Researcher: A methionine on a surface helix, with lysines and an asparagine further along it, marks this site on the thiol peroxidase of Vibrio cholerae serotype O1.

The target sequence is: MTVTFQNNPVSISGSFPKVGDRLPSFTLCGADLNDLNNEDFKGKKIVMSIFPSIDTPVCSKSVKVLQNALMTRSDTVLLCVSADLPFAMSRFCTEHAVANVTNASFFREPAFTERFGVNLNEGALRGLAARAVIVADEFGVITHSELVNEITNEPDYDRILMSL

The 74-residue minibinder starts as: SRIEEIGARMPESIQDDFVDYGALIFRANFRAGATADEVLDAMEQFFPFSAEEREEMRELIEEIFEEIAEEEAQ

Folding the sequences together gives this model.
């Protein structure tokens, strides 16, 4: 399967989950360096924003837009997932007035990208995640499933928000 | 615009977001059932406002929500 980076094909591996599936199991590194897993979000809706790195312009814009669009939804968690170390993700949040997100890193759980079907297989971006947004309801059932074909494009914010 | 007036009061790092996405942001919070006060409470977690700034922003947000309500009633 392929996505594109700056219109160049990039091989992607794994099986990207679909609407109606249960959110796959995950173990990710949280901001305090403790593990986060599905049980930590039991009973909450999850907007899982997966991206190559918080240090790129599109990633930083989408995190800010989603945080602000969700800022009054106390039943919803914005879970930001990338290969970045938690320190870098925390620094981004401080610098950009982002407080209502949960940062999660797969730096020590690289199998995450294959399990979620976002693994960039080759080239300069290999080992990073493709850009994707998965929304799960409070029962862990996926209500929005978007693998962004061109990695530098923003996700479909309107469809994400309609799925909540 | 009212959205630009609100954006001008926000930290510089997010002002462009209000220019580009303010309509989407306020519609999303309107659809979530938020009041202007709830939006302002959420914003103040990032950036405190003076009492005067908060009241001015409340009025702008309430007008934005009234417009959204009219649009969605059509």

How do they fit together?

Modeller: Every structure and binding outcome here comes from computation, and none from experiment. The binder's second helix lies across the site. Its Asp17 and Asp20 form salt bridges with target Lys64 and Lys61, its Tyr21, Leu24 and Ala28 cover a largely nonpolar patch, and its Asn29 hydrogen-bonds to target Asn68 and Thr72. The third helix rests on the methionine, Met71. Each trial is compared with the parent, the best design so far.

Researcher: What does S13F do, in the loop before the second helix?

Modeller: It is predicted to leave stability about the same, so the parent stays. Binder Ser13 touches target His96 and makes a backbone hydrogen bond to Lys64. Phenylalanine keeps His96 and reaches Ala97 but loses the bond, perhaps an even trade.

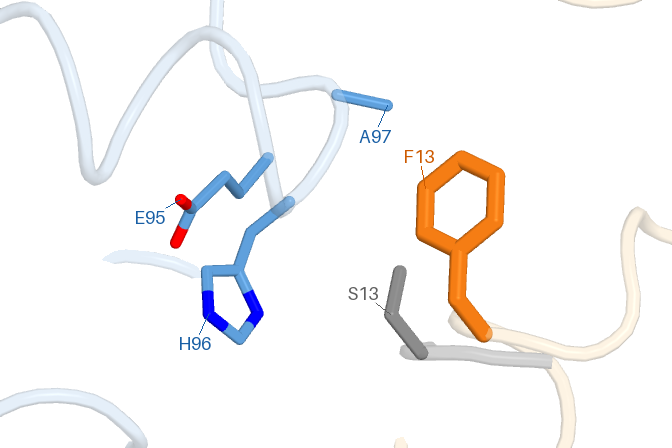
S13F, with the old side chain gray, the new one orange, and target Glu95, His96 and Ala97 blue. Only one of the repeated predictions is pictured each time, with dashes for its possible hydrogen bonds; the description keeps to bonds found in a majority of the models.

Researcher: And S13E together with Y21L?

Modeller: That pair is predicted to destabilize the complex greatly. Binder Tyr21 lies against target Lys61, Val65 and Tyr157 and hydrogen-bonds to Glu154. Leucine, shorter and without a hydroxyl, retains only Lys61 and Val65. In the loop, Glu13 merely grazes target Lys64, giving up the backbone bond and the His96 contact. Either swap could be responsible.

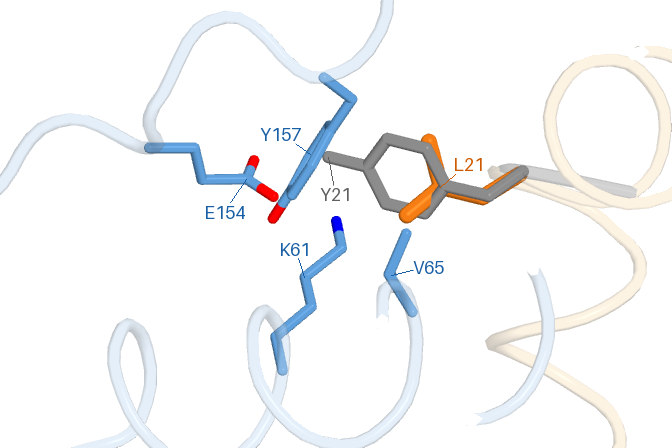
Y21L beside target Lys61, Val65, Glu154 and Tyr157.

Researcher: What about I14T, L24Y, I25S and F46H?

Modeller: A large destabilization is predicted. Binder Tyr24 gains contacts, including hydrogen bonds to the backbone of target Tyr157 and Asp158, but neighbouring Tyr21 loses its hold on target Glu154 and Tyr157. The added ring may crowd it. Ser25 offers target Asn68 less surface than isoleucine, Thr14 has no lasting contact, and His46, in the third helix, exchanges target Gln67 for Ala97. The blame cannot be assigned to one swap.

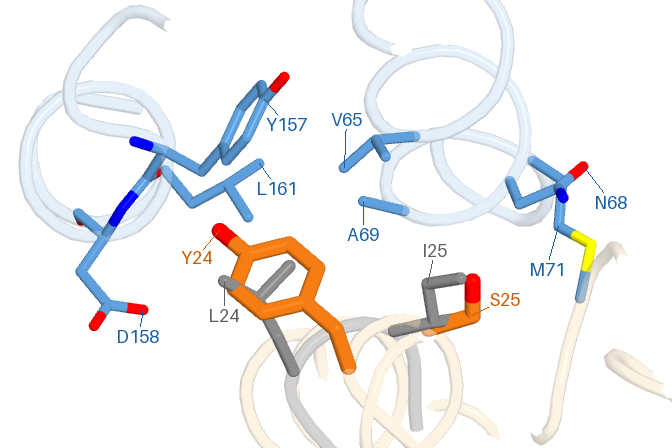
L24Y and I25S among target Val65, Asn68, Ala69, Tyr157, Asp158 and Leu161.

Researcher: How does F46N with F49M fare?

Modeller: Predicted stability hardly moves, and neither swap is kept. Binder Phe46 rests against target Gln67 and Ala99, whereas the smaller asparagine only brushes Ala97 and Ala99. Loop position 49 stays clear of the target either way. Binder Asp17 trades its salt bridge with target Lys64 for a hydrogen bond to Asn68, one of several shifts that may balance out.

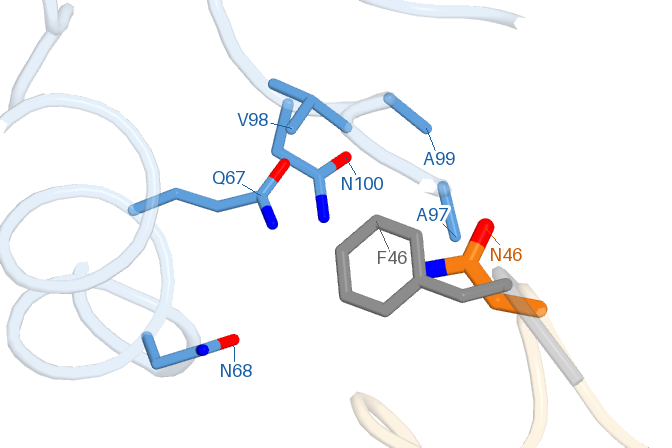
F46N near target Gln67, Asn68, Ala97 and Ala99.

Researcher: Back in the loop, what comes of S13V and I14V?

Modeller: They are predicted to stabilize the complex slightly, and this design becomes the parent. Val13 preserves serine's backbone bond to target Lys64 and its contact with His96. Val14, like the isoleucine before it, only skims the target. Branched valines might restrain the loop, but the contacts change too little to explain the gain.

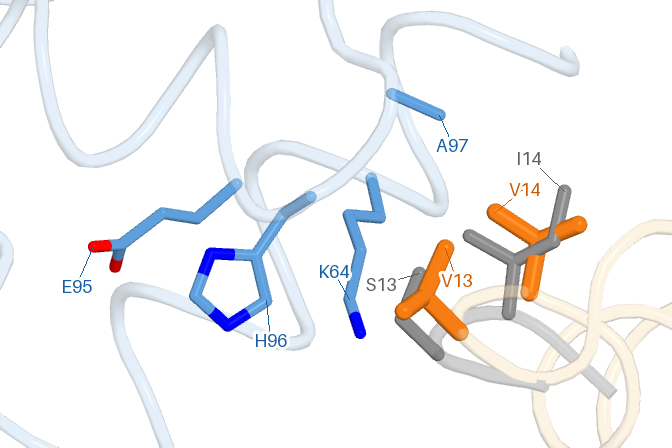
S13V and I14V next to target Lys64, Glu95, His96 and Ala97.

Researcher: What about E38Q and F46Q, both in the third helix?

Modeller: The complex is predicted to be about as stable as before, so the parent stands. Binder position 38 remains at the fringe of target Thr72. Gln46 replaces the ring's packing with hydrogen bonds to target Gln67 and Asn68, natural partners for an amide. Meanwhile, binder Asp20 loses its salt bridge to target Lys61, which may offset those bonds.

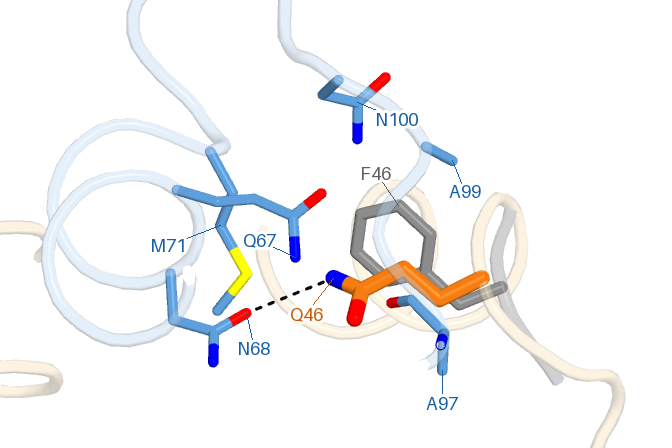
F46Q with target Gln67, Asn68, Met71 and Ala99.

Researcher: And F18Y alone, in the second helix?

Modeller: This swap is predicted to stabilize the complex, and it is carried forward. Binder Phe18 already leans on target Asn68. Tyrosine keeps that contact and adds a hydrogen bond to the same residue. The likely benefit is a polar partner for the asparagine at no cost in ring packing.

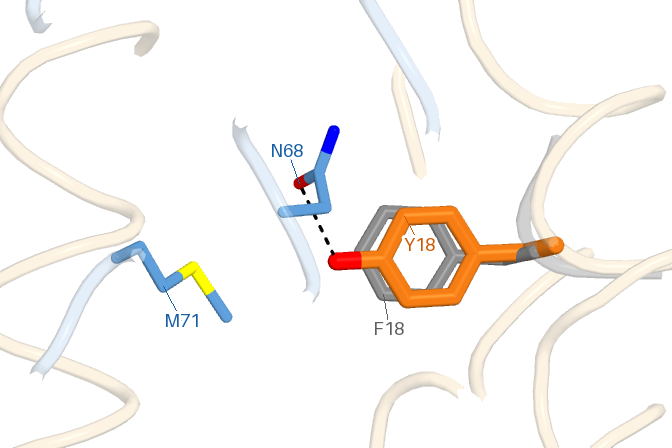
F18Y beside target Asn68 and Met71.

Researcher: On that parent, what do F46Q and A51P do?

Modeller: Together they are predicted to destabilize the complex. Gln46 again bonds to target Gln67 and Asn68, but gives up a ring that here touches Gln67, Met71, Ala97 and Ala99. Binder Val13 also loses target Lys64 and His96. Position 51 is away from the interface in the fourth helix, where proline could disturb the fold, though this trial cannot separate the swaps.

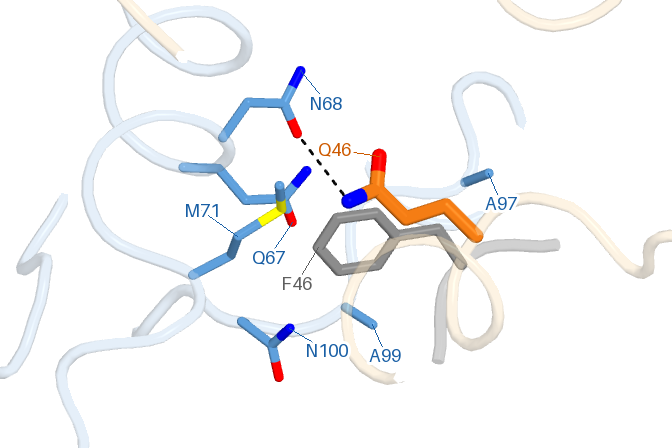
F46Q facing target Gln67, Asn68, Met71, Ala97 and Ala99.

Researcher: How about D20E, N29T, A42M and F46W?

Modeller: The prediction is a less stable complex. Thr29 lacks asparagine's hydrogen bonds to target Asn68 and Thr72. Glu20 keeps the salt bridge to target Lys61, but its longer chain brings negative charge near Glu154. Met42 and Trp46 both lie on target Met71, with the tryptophan leaving Ala97 and Ala99. Lost bonds and charge repulsion are plausible causes, though neither is isolated.

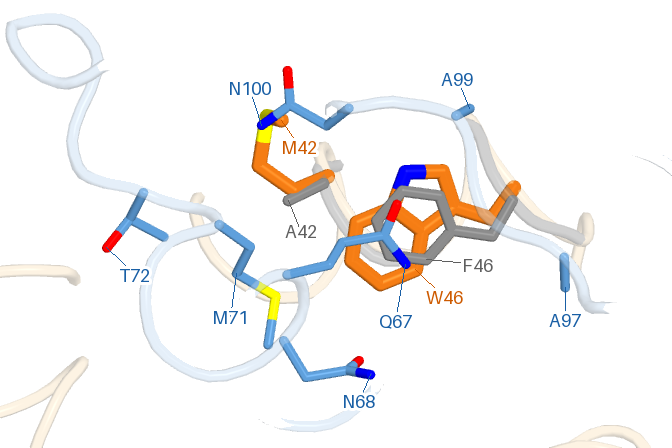
F46W and A42M around target Gln67, Asn68, Met71 and Thr72.

Researcher: What if E38Q and F46Q come with E53D and M57I?

Modeller: That set is predicted to stabilize the complex slightly, and all four enter the parent. Gln46 bonds to target Gln67 and Asn68 and now also nestles against Gln67 and Ala97, retaining part of the ring's footprint. Gln38 stays peripheral, and Asp53 and Ile57, in the fourth helix, make no lasting target contact. Binder Val13 and Tyr18 lose their hydrogen bonds, so the contacts do not clearly explain the gain.

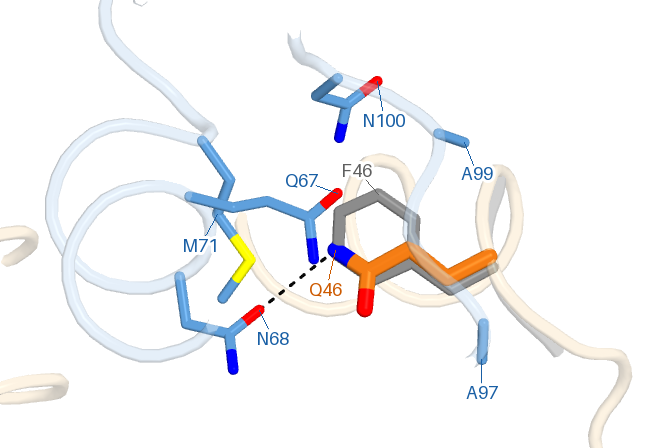
F46Q alongside target Gln67, Asn68, Met71 and Ala97.

Researcher: What does A32F do, near the end of the second helix?

Modeller: It makes no appreciable difference to predicted stability and is not kept. Phenylalanine maintains alanine's contact with target Arg73 and extends to Leu161. However, binder Leu24 and Ala28 lose that same leucine, so the ring seems to take over existing packing.

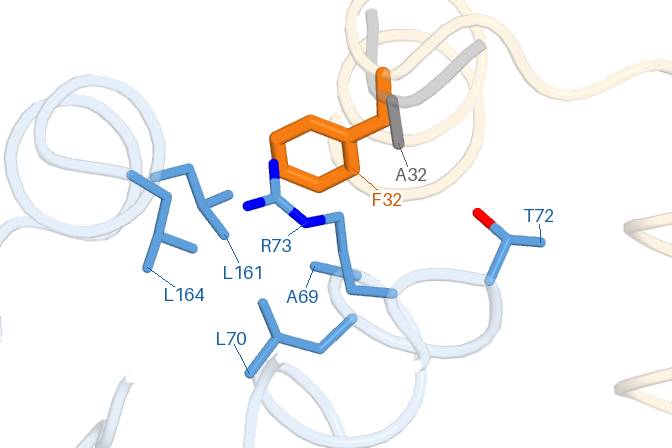
A32F near target Ala69, Thr72, Arg73 and Leu161.

Researcher: And E4G with A8S, in the first helix?

Modeller: The pair is predicted neither to stabilize nor to destabilize the complex, leaving the parent in place. Neither position engages the target before or after, which fits that outcome.

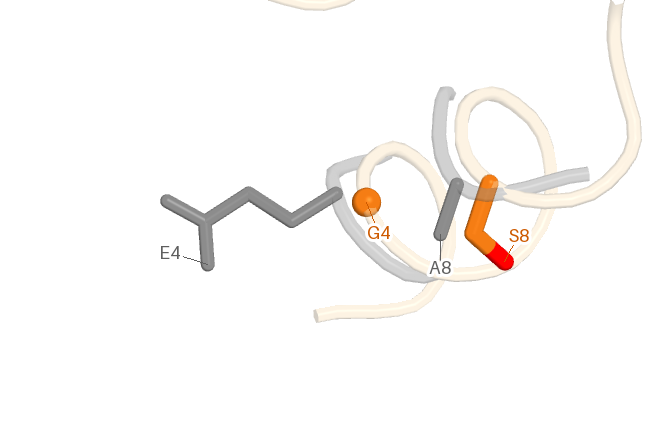
E4G and A8S, with no target residue close enough to draw.

Researcher: What happens with Y18L, Y21A, L24M and Q45S?

Modeller: These are predicted to destabilize the complex severely. Ala21 loses all of tyrosine's contacts, with target Lys61, Val65 and Glu154. The short Ser45 drops glutamine's hydrogen bond to target Asn100. Leu18 does touch target Asn68, and Met24 still covers target Tyr157 and Leu161. Removing binder Tyr21 is a likely cause, though the other swaps may contribute.

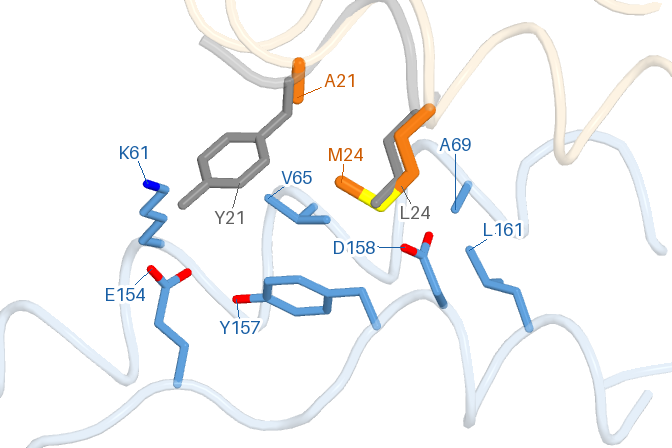
L24M and Y21A among target Lys61, Val65, Glu154, Tyr157 and Leu161.

Researcher: How does Q46L fare alone?

Modeller: Predicted stability is essentially unchanged, so glutamine stays. Leucine cannot hydrogen-bond through its side chain to target Gln67 and Asn68, but it sits against Gln67 and Ala99, and binder Val13 regains its backbone bond to target Lys64. These changes apparently compensate.

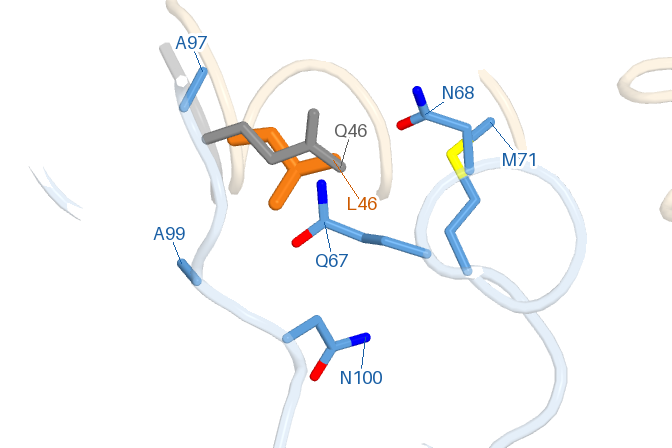
Q46L beside target Gln67, Asn68, Ala97 and Ala99.

Researcher: And Q46M?

Modeller: Methionine is also predicted to be about neutral, and the parent is retained. It touches only target Gln67, without glutamine's hydrogen bonds. Salt bridges appear elsewhere, from binder Asp20 to target Lys61 and from binder Arg27 to target Asp158, and may make up the difference.

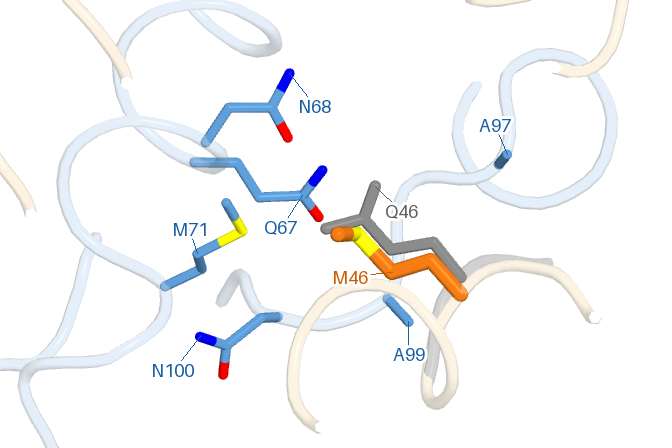
Q46M beside target Gln67, Asn68, Met71 and Ala97.

Researcher: Which design is best overall?

Modeller: The one carrying S13V, I14V, F18Y, E38Q, F46Q, E53D and M57I. Together they are predicted to stabilize the complex greatly relative to the start, and the interface is modelled with confidence.

Its sequence is: SRIEEIGARMPEVVQDDYVDYGALIFRANFRAGATADQVLDAMEQQFPFSAEDREEIRELIEEIFEEIAEEEAQ

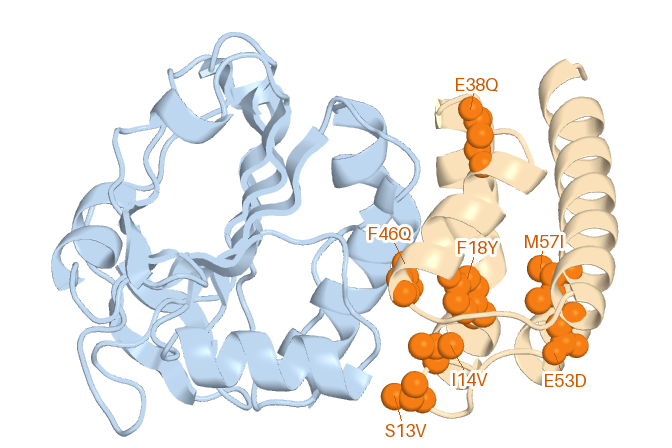
The final complex, with the target pale blue, the binder pale orange and the changed side chains as orange spheres.

Researcher: So what does this target want from a binder?

Modeller: The predictions favor a helix with tyrosine at 21, its ring over target Lys61 and Val65 and its hydroxyl reaching Glu154. Every large setback loses that bond, though always amid several swaps. Around it, they favor nonpolar Leu24 and Ala28 by target Leu161, acidic Asp17 by target Lys64, and Asn29 bonding to target Asn68 and Thr72. Tyrosine at binder position 18 is the only gain traced to a single swap, although its hydrogen bond does not persist in the final model.

At the edges, binder Val13 covers target His96, Ala42 and Met43 cover target Met71, and Gln45 bonds to target Asn100. Binder position 46 is tolerant, taking glutamine, leucine or methionine about equally. With the caution that combined swaps require, the predictions argue against shrinking Tyr21, crowding it from position 24, removing the amide at 29, or pushing negative charge toward target Glu154.